# Substitutions in a minibinder against a DUF91 domain-containing protein

The target was a DUF91 domain-containing protein from Sphingomonadales.

Target sequence: MFEEPIWKRIPIRTRLLTYEKDLNRLLRAQLDKVEPGLVAIDNGREREVPSGRIDITARDRDGNFVVIELKVGPCPTGALEQVLGYSADLEDETGRLCRAVLVAASFSTRQRAAAKRAHDVHLVTYQVVPMKTSGQEQRLNSDPNSG

Starting binder sequence: QVFYLGVLFYREGDDVSEELLEEEREELEEVIEEAEEAEAEGRKVTVRLVPNPDDPPYYVYRIEIQ

Here is the predicted structure of the unmutated complex.
């Protein structure tokens, strides 16, 4: 929970996706758009493994585990190492194949290059986009039964 | 004044139109600039994550400038 001095405000751009809980909720609601058949299996909770805490634990359509690491903003250094470590730990724990997904607002050229050499890791970028509609204005029909 | 913003997730290597992404980015910047100008003028601006009434279970940002 943020406290703001009355003379200082967080810029609008920063307020969009500043709250990890919001981004987590957004991502969990859209796993099927990240990868068809991808389903969270962690009841909304982080999962502990020896190398840390997995943000989202999921399964793919084939029954493989998928560890998902979520970063607010540009992907920090070390994130690829982190998510790969989680996937290895989960494979050791479960005896099943585990893939890694790393989600961030952007990735550096170095991070993208490194990901090409890593096995079973995918990078996912998120972007805030305007809703495409003929009415960017307020819609009057928010309750279809009230007329 | 109200704006609605969605969040797009895309995988590295997906066939995503760079032209469309650029247009959406430019439109987003216009919304952000308008909201920040209003706040600098002393108007209240709220940013909230709300359910998308047209496409549950998805969520959208709602920016309201009063």
């Amino acid at each position: 929970m943020f406290e703001e001095p009355i003379w200082k405000r967080i810029p609008i751009r920063t307020r969009l996706l500043t709250y990890e809980k919001d981004l987590n909720r957004l991502l969990r609601a859209q796993l099927d758009k990240v990868e068809p058949g991808l389903v969270a299996i962690d009841n909304g909770r982080e999962r502990e493994v020896p190398s840390g805490r997995i943000d989202i634990t999921a399964r793919d359509r084939d029954g493989n585990f998928v560890v998902i690491e979520l970063k607010v903003g540009p992907c920090p250094t070390g994130a690829l190492e982190q998510v790969l470590g989680y996937s290895a730990d989960l494979e050791d724990e479960t005896g099943r194949l585990c893939r890694a997904v790393l989600v961030a607002a952007s990735f550096s050229t170095r991070q993208r290059a490194a990901a090409k050499r890593a096995h079973d890791v995918h990078l996912v970028t998120y972007q805030v986009v305007p809703m495409k509609t003929s009415g960017q204005e307020q819609r009057l029909n928010s309750d279809p039964n009230s007329g | 004044q109200v704006f609605y913003l969605g969040v797009l997730f895309y995988r590295e290597g997906d066939d995503v139109s760079e032209e469309l992404l650029e247009e959406e980015r430019e439109e987003l910047e216009e919304v952000i600039e308008e909201a920040e100008e209003a706040e600098a003028e002393g108007r209240k601006v709220t940013v909230r994550l709300v359910p998308n009434p047209d496409d549950p279970p998805y969520y959208v940002y709602r920016i309201e400038i009063q």

All structures and binding outcomes described here were computed predictions, not measurements.

## 1. Q1G

Q1G removed the side chain of the binder's first residue, which had no stable contact with the target. The mutant ranked about level with the starting design, which remained the running best. Glycine made no lasting contact either, suggesting that this position contributed little.

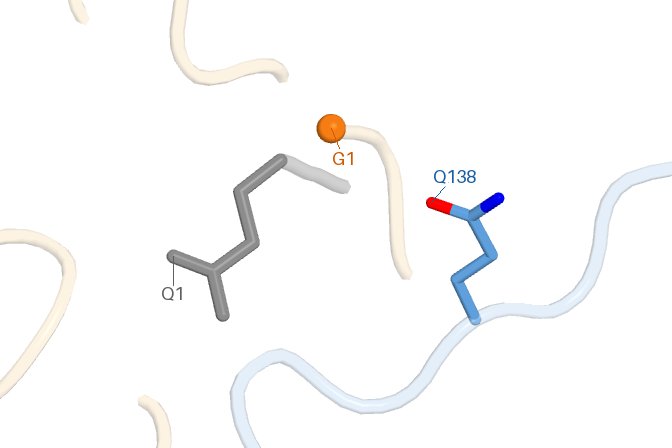
Q1G near target Q138, with the old side chain in gray, the new residue in orange and the target in blue. These views use one predicted model apiece and draw its polar contacts as dashes; the description keeps to bonds found in a majority of the models.

## 2. V7L

V7L lengthened a first-strand side chain that lay against target L26 and Y126. The substitution was predicted to be harmless but brought no gain and was not kept. Leucine still touched target L26 and traded Y126 for L23 and V128, apparently an even exchange of hydrophobic contacts.

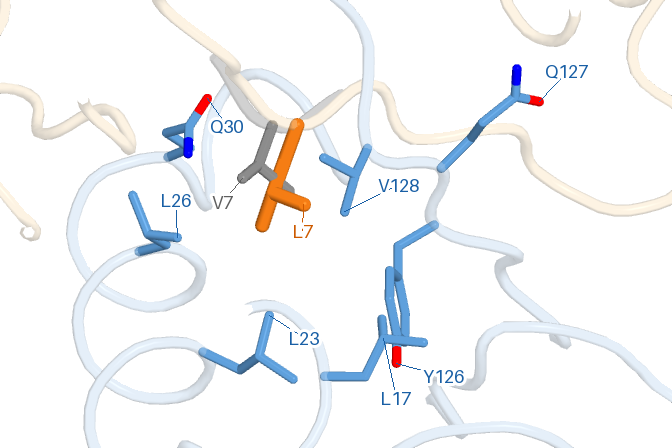
V7L among target residues including L23, L26, Y126 and V128.

## 3. E39N

E39N neutralized a helix residue that touched target R9 and formed a salt bridge with target R15. Predicted binding was essentially unchanged, and the running best stood. Asparagine contacted target I12 and hydrogen-bonded to R15, which may have offset the lost ion pair.

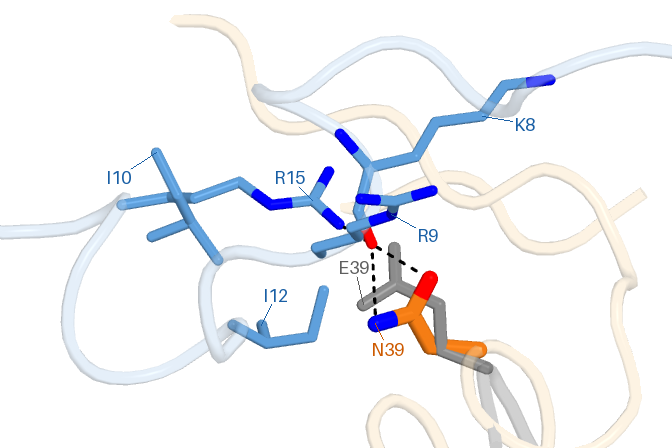
E39N beside target R9, I12 and R15.

## 4. E29S

E29S shortened a helix residue that formed a salt bridge with target R13. The predicted effect was neutral, so glutamate was retained. Serine hydrogen-bonded to the same arginine, suggesting that an uncharged polar partner sufficed.

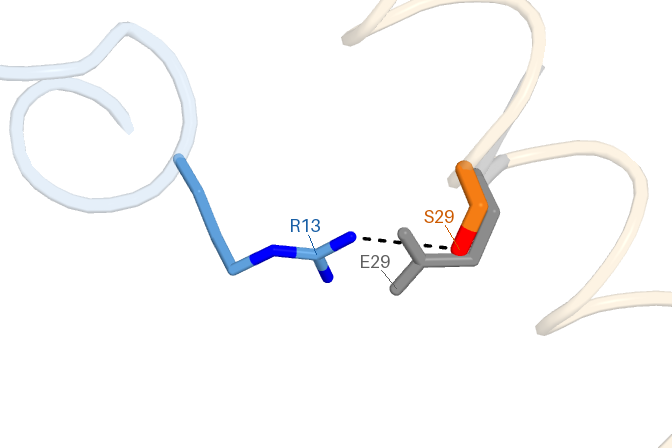
E29S next to target R13.

## 5. V16I

V16I enlarged a residue in the loop between the binder's first strand and its helix, where valine had no persistent target contact. The mutant ranked higher and became the running best. Isoleucine did not engage the target either, and binder E36 lost a hydrogen bond to the backbone of target I12. The contacts did not explain the gain.

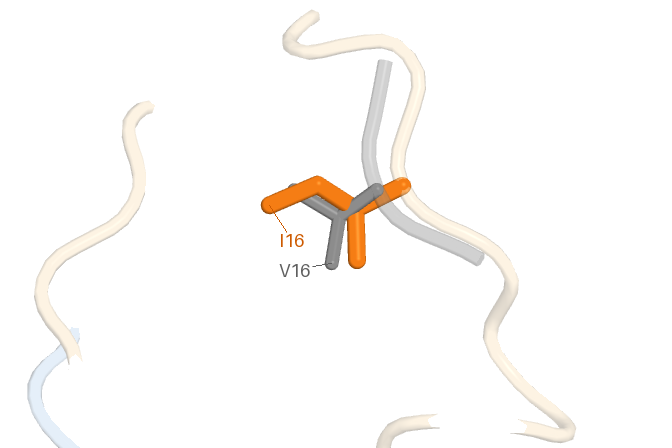
V16I, with no target residue near enough to be drawn.

## 6. L49F

L49F introduced an aromatic ring on the second strand, where leucine rested against target D22, R25 and L26. The result was a poorer predicted binder and was discarded. Phenylalanine kept target D22 and L26 but lost R25, perhaps because a rigid ring fitted this helical surface less well than leucine.

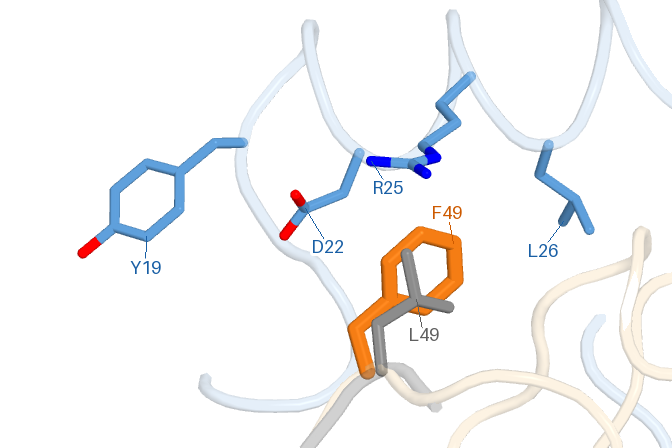
L49F with target Y19, D22, R25 and L26.

## 7. V45W

V45W greatly enlarged a second-strand residue that touched target I12. The substitution was predicted to be harmful and was dropped. Tryptophan reached target L16 as well as I12, but binder L5 lost contact with target L16, V129 and P130. The added bulk probably disturbed the neighboring hydrophobic packing.

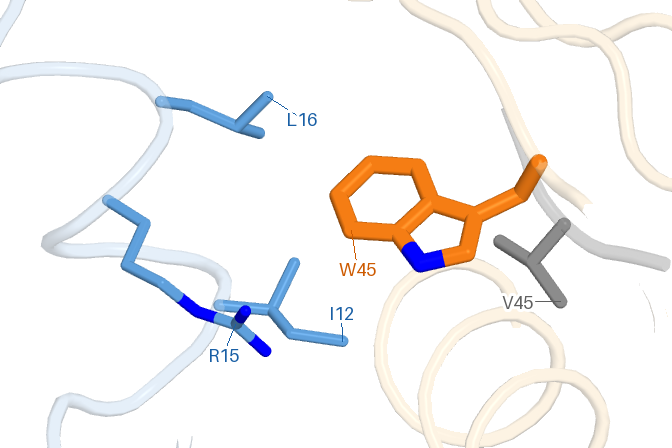
V45W beside target I12, R15 and L16.

## 8. L49R

L49R put a positive charge in place of the leucine lying against target D22, R25 and L26. The mutant ranked lower, and leucine stayed. Arginine formed a salt bridge with target D22, but sat near the like charge of target R25 and no longer touched L26. Both replacements at this position gave up packing against target R25, suggesting that leucine's fit mattered more than an added ion pair.

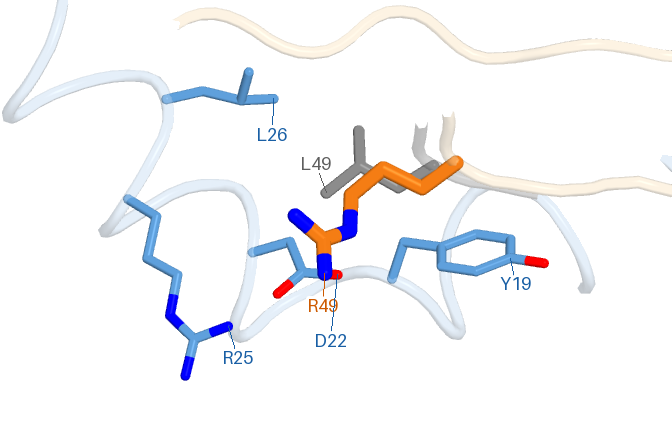
L49R with target Y19, D22, R25 and L26.

## 9. Y4A

Y4A removed the ring from a first-strand residue that touched target M131 and shared a backbone hydrogen bond with it. The ranking hardly moved, and the substitution was not adopted. Alanine preserved both interactions, so this position probably relied more on its backbone than on the ring.

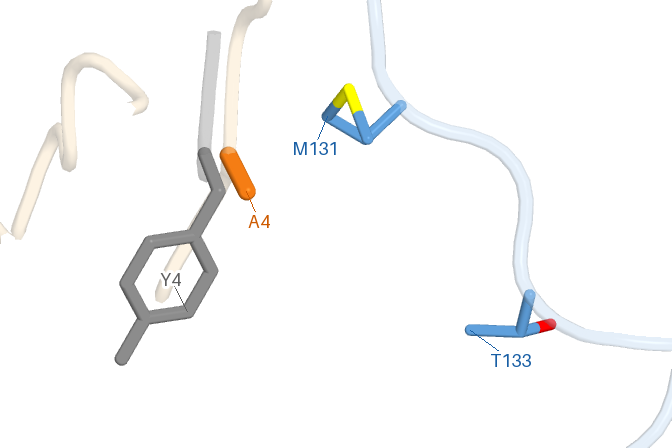
Y4A alongside target M131 and T133.

## 10. I32V

I32V trimmed a helix side chain that leaned on target R13. The change was expected to reduce affinity and was rejected. Valine still touched target R13 and also reached I12, so the contacts offered no clear cause. The smaller side chain may have filled the space less completely.

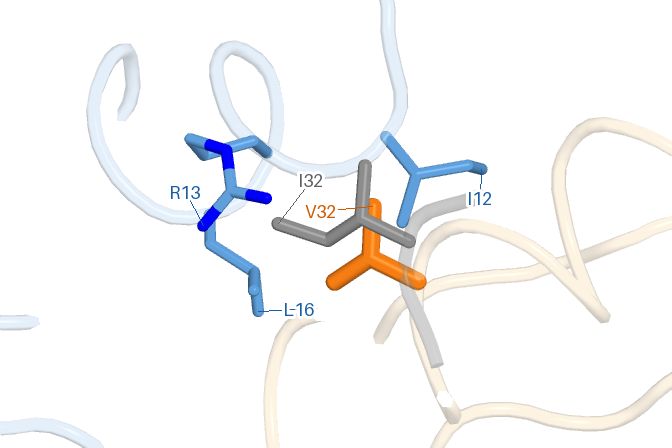
I32V facing target I12, R13 and L16.

## 11. E24K

E24K reversed the charge of a helix residue in contact with target V129. The predicted effect was positive, and this mutant, which also carried V16I, became the running best. Lysine kept the V129 contact, while binder R11 gained a hydrogen bond to the backbone of target V34. No new salt bridge to the target appeared. Lysine may instead have eased repulsion within the binder's glutamate-rich helix.

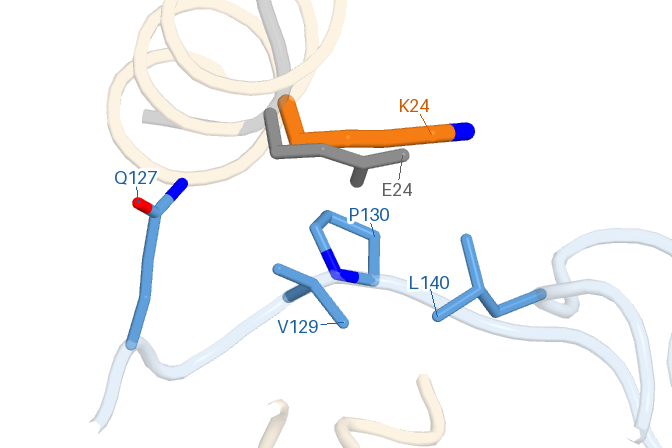
E24K near target Q127, V129, P130 and L140.

## 12. Y10T

Y10T replaced a first-strand tyrosine that both lay against target T125 and paired with its backbone. The mutant was a poorer predicted binder than the running best and was set aside. Threonine kept the backbone hydrogen bond but not the packing, and binder F9, R25 and I32 lost contacts with target Q30, Q127 and L16, respectively. Although threonine generally suits strands, it seemed too small to replace this ring.

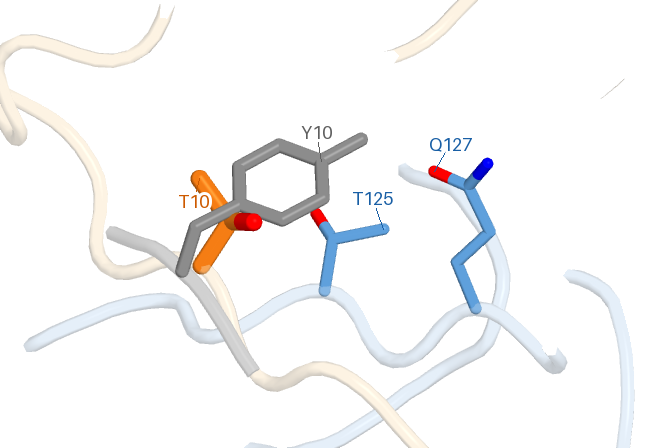
Y10T alongside target T125 and Q127.

## 13. K24W

K24W exchanged the newly adopted lysine, which touched target V129, for a large aromatic residue. The predicted effect was negative, so lysine was retained. Tryptophan also contacted V129, as glutamate had. Lysine's advantage over both therefore probably lay in its positive charge or flexibility rather than in that contact.

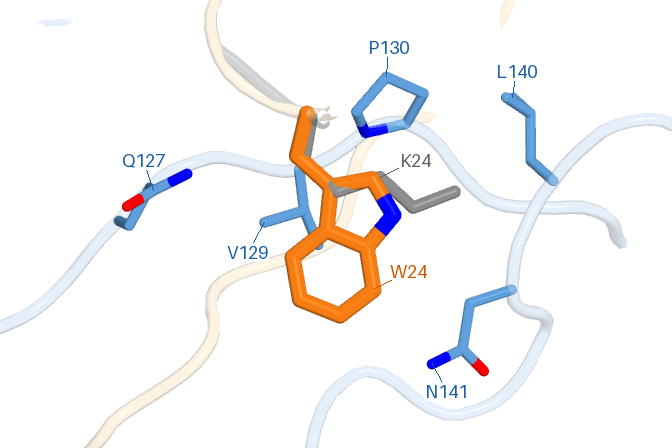
K24W near target residues including Q127, V129, P130 and L140.

## 14. L5V

L5V shortened a first-strand side chain nestled among target L16, V128, V129 and P130. This mutant ranked lower and was not carried forward. Valine lost target L16 and only grazed the stretch from V128 to M131. Leucine's extra reach appeared necessary to span the target's helix and strand.

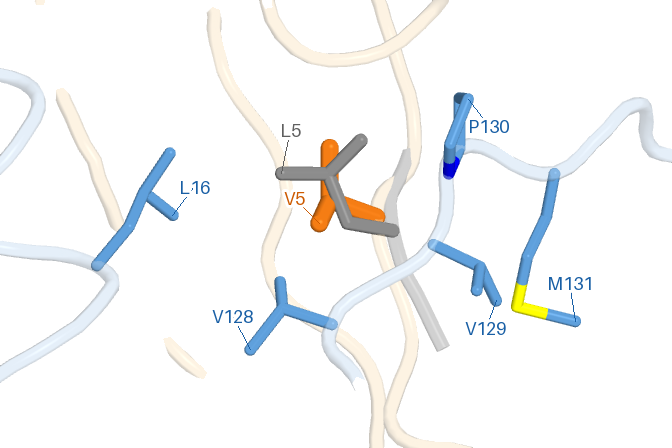
L5V among target L16, V128, V129, P130 and M131.

## 15. L20K

L20K placed a charge at a helix position with no sustained target contact. It was predicted to be harmless, though not helpful, and the running best was unchanged. Lysine also stayed clear of the target, which suggested that adding positive charge to this helix was not beneficial everywhere.

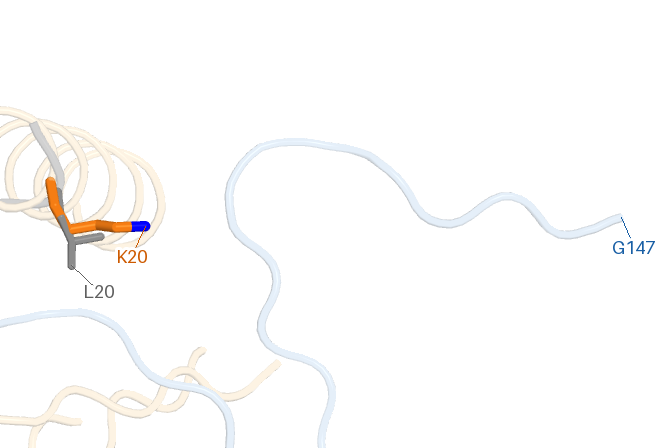
L20K with target G147.

## 16. P57Y

P57Y replaced a loop proline that only brushed target A29. The substitution was expected to reduce affinity and was discarded. Tyrosine made similarly marginal contact, while binder L49, Y58 and Y59 lost packing against target R25, D32 and A29, respectively. Proline's rigid backbone may have held the loop in a shape that positioned these residues.

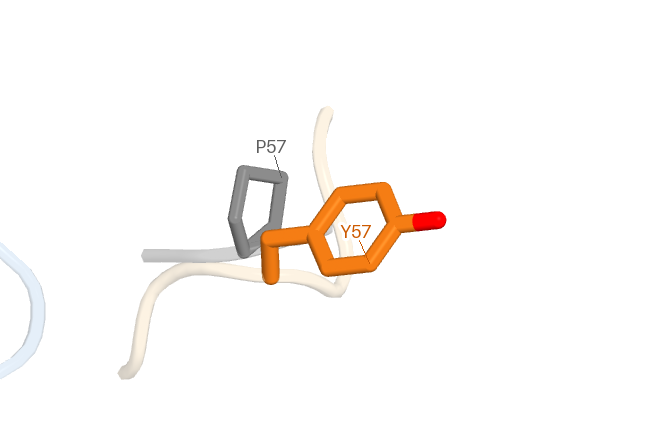
P57Y, with no target residue close enough to appear.

## 17. E39L

E39L made a helix position hydrophobic where glutamate formed a salt bridge with target R15. The mutant ranked about the same as the running best and was not kept. Leucine lay against target I12, and binder V47 gained contact with target R15. As with E39N, other contacts seemed to compensate for the salt bridge.

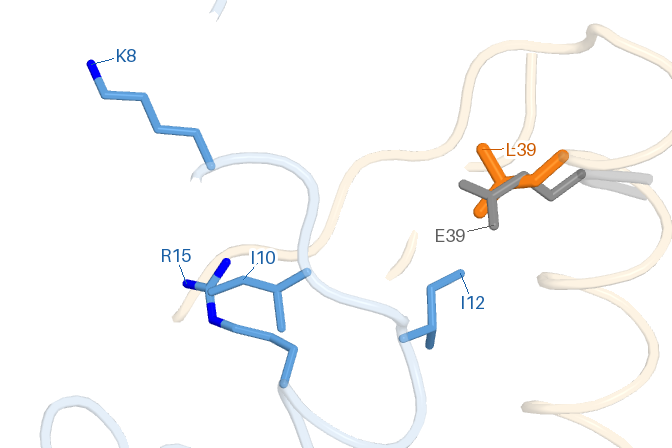
E39L beside target K8, I10, I12 and R15.

## Final design and target preferences

The best design overall carried V16I and E24K. It ranked far higher than the starting design, and its interface was predicted with confidence.

Final binder sequence: QVFYLGVLFYREGDDISEELLEEKREELEEVIEEAEEAEAEGRKVTVRLVPNPDDPPYYVYRIEIQ

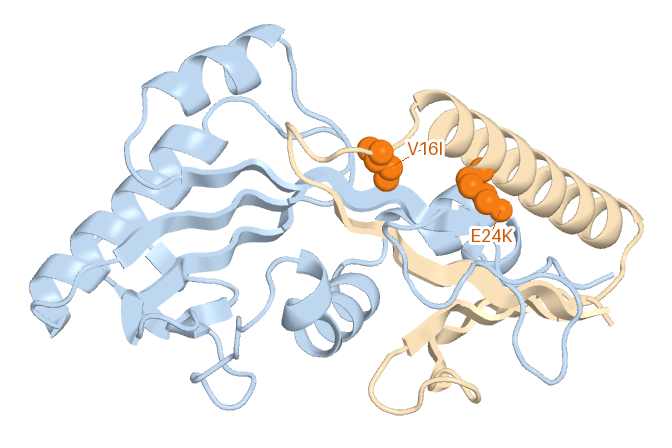
The final complex, with the target in pale blue, the binder in pale orange and the side chains changed by V16I and E24K as orange spheres.

The predictions favored a binder strand whose positions 4, 6, 8 and 10 paired with the backbone of target M131, V129, Q127 and T125. Along that strand, leucine was preferred to valine at position 5 and tyrosine to threonine at 10, whereas position 4 accepted alanine and position 7 either valine or leucine. Binder F9 occupied a largely hydrophobic pocket, and binder Y58, Y59 and Y61 lay against target helices, although none of these was varied.

Elsewhere on the binder, the predictions favored closely fitting aliphatic side chains at I32, V45 and L49, proline at 57, lysine at 24 and, for reasons the contacts did not reveal, isoleucine at 16. The salt bridges from binder E29 and E39 were individually replaceable. The predictions argued against shrinking positions 5, 10 or 32, placing bulky aromatics at 24, 45, 49 or 57, and introducing arginine at 49 beside target R25.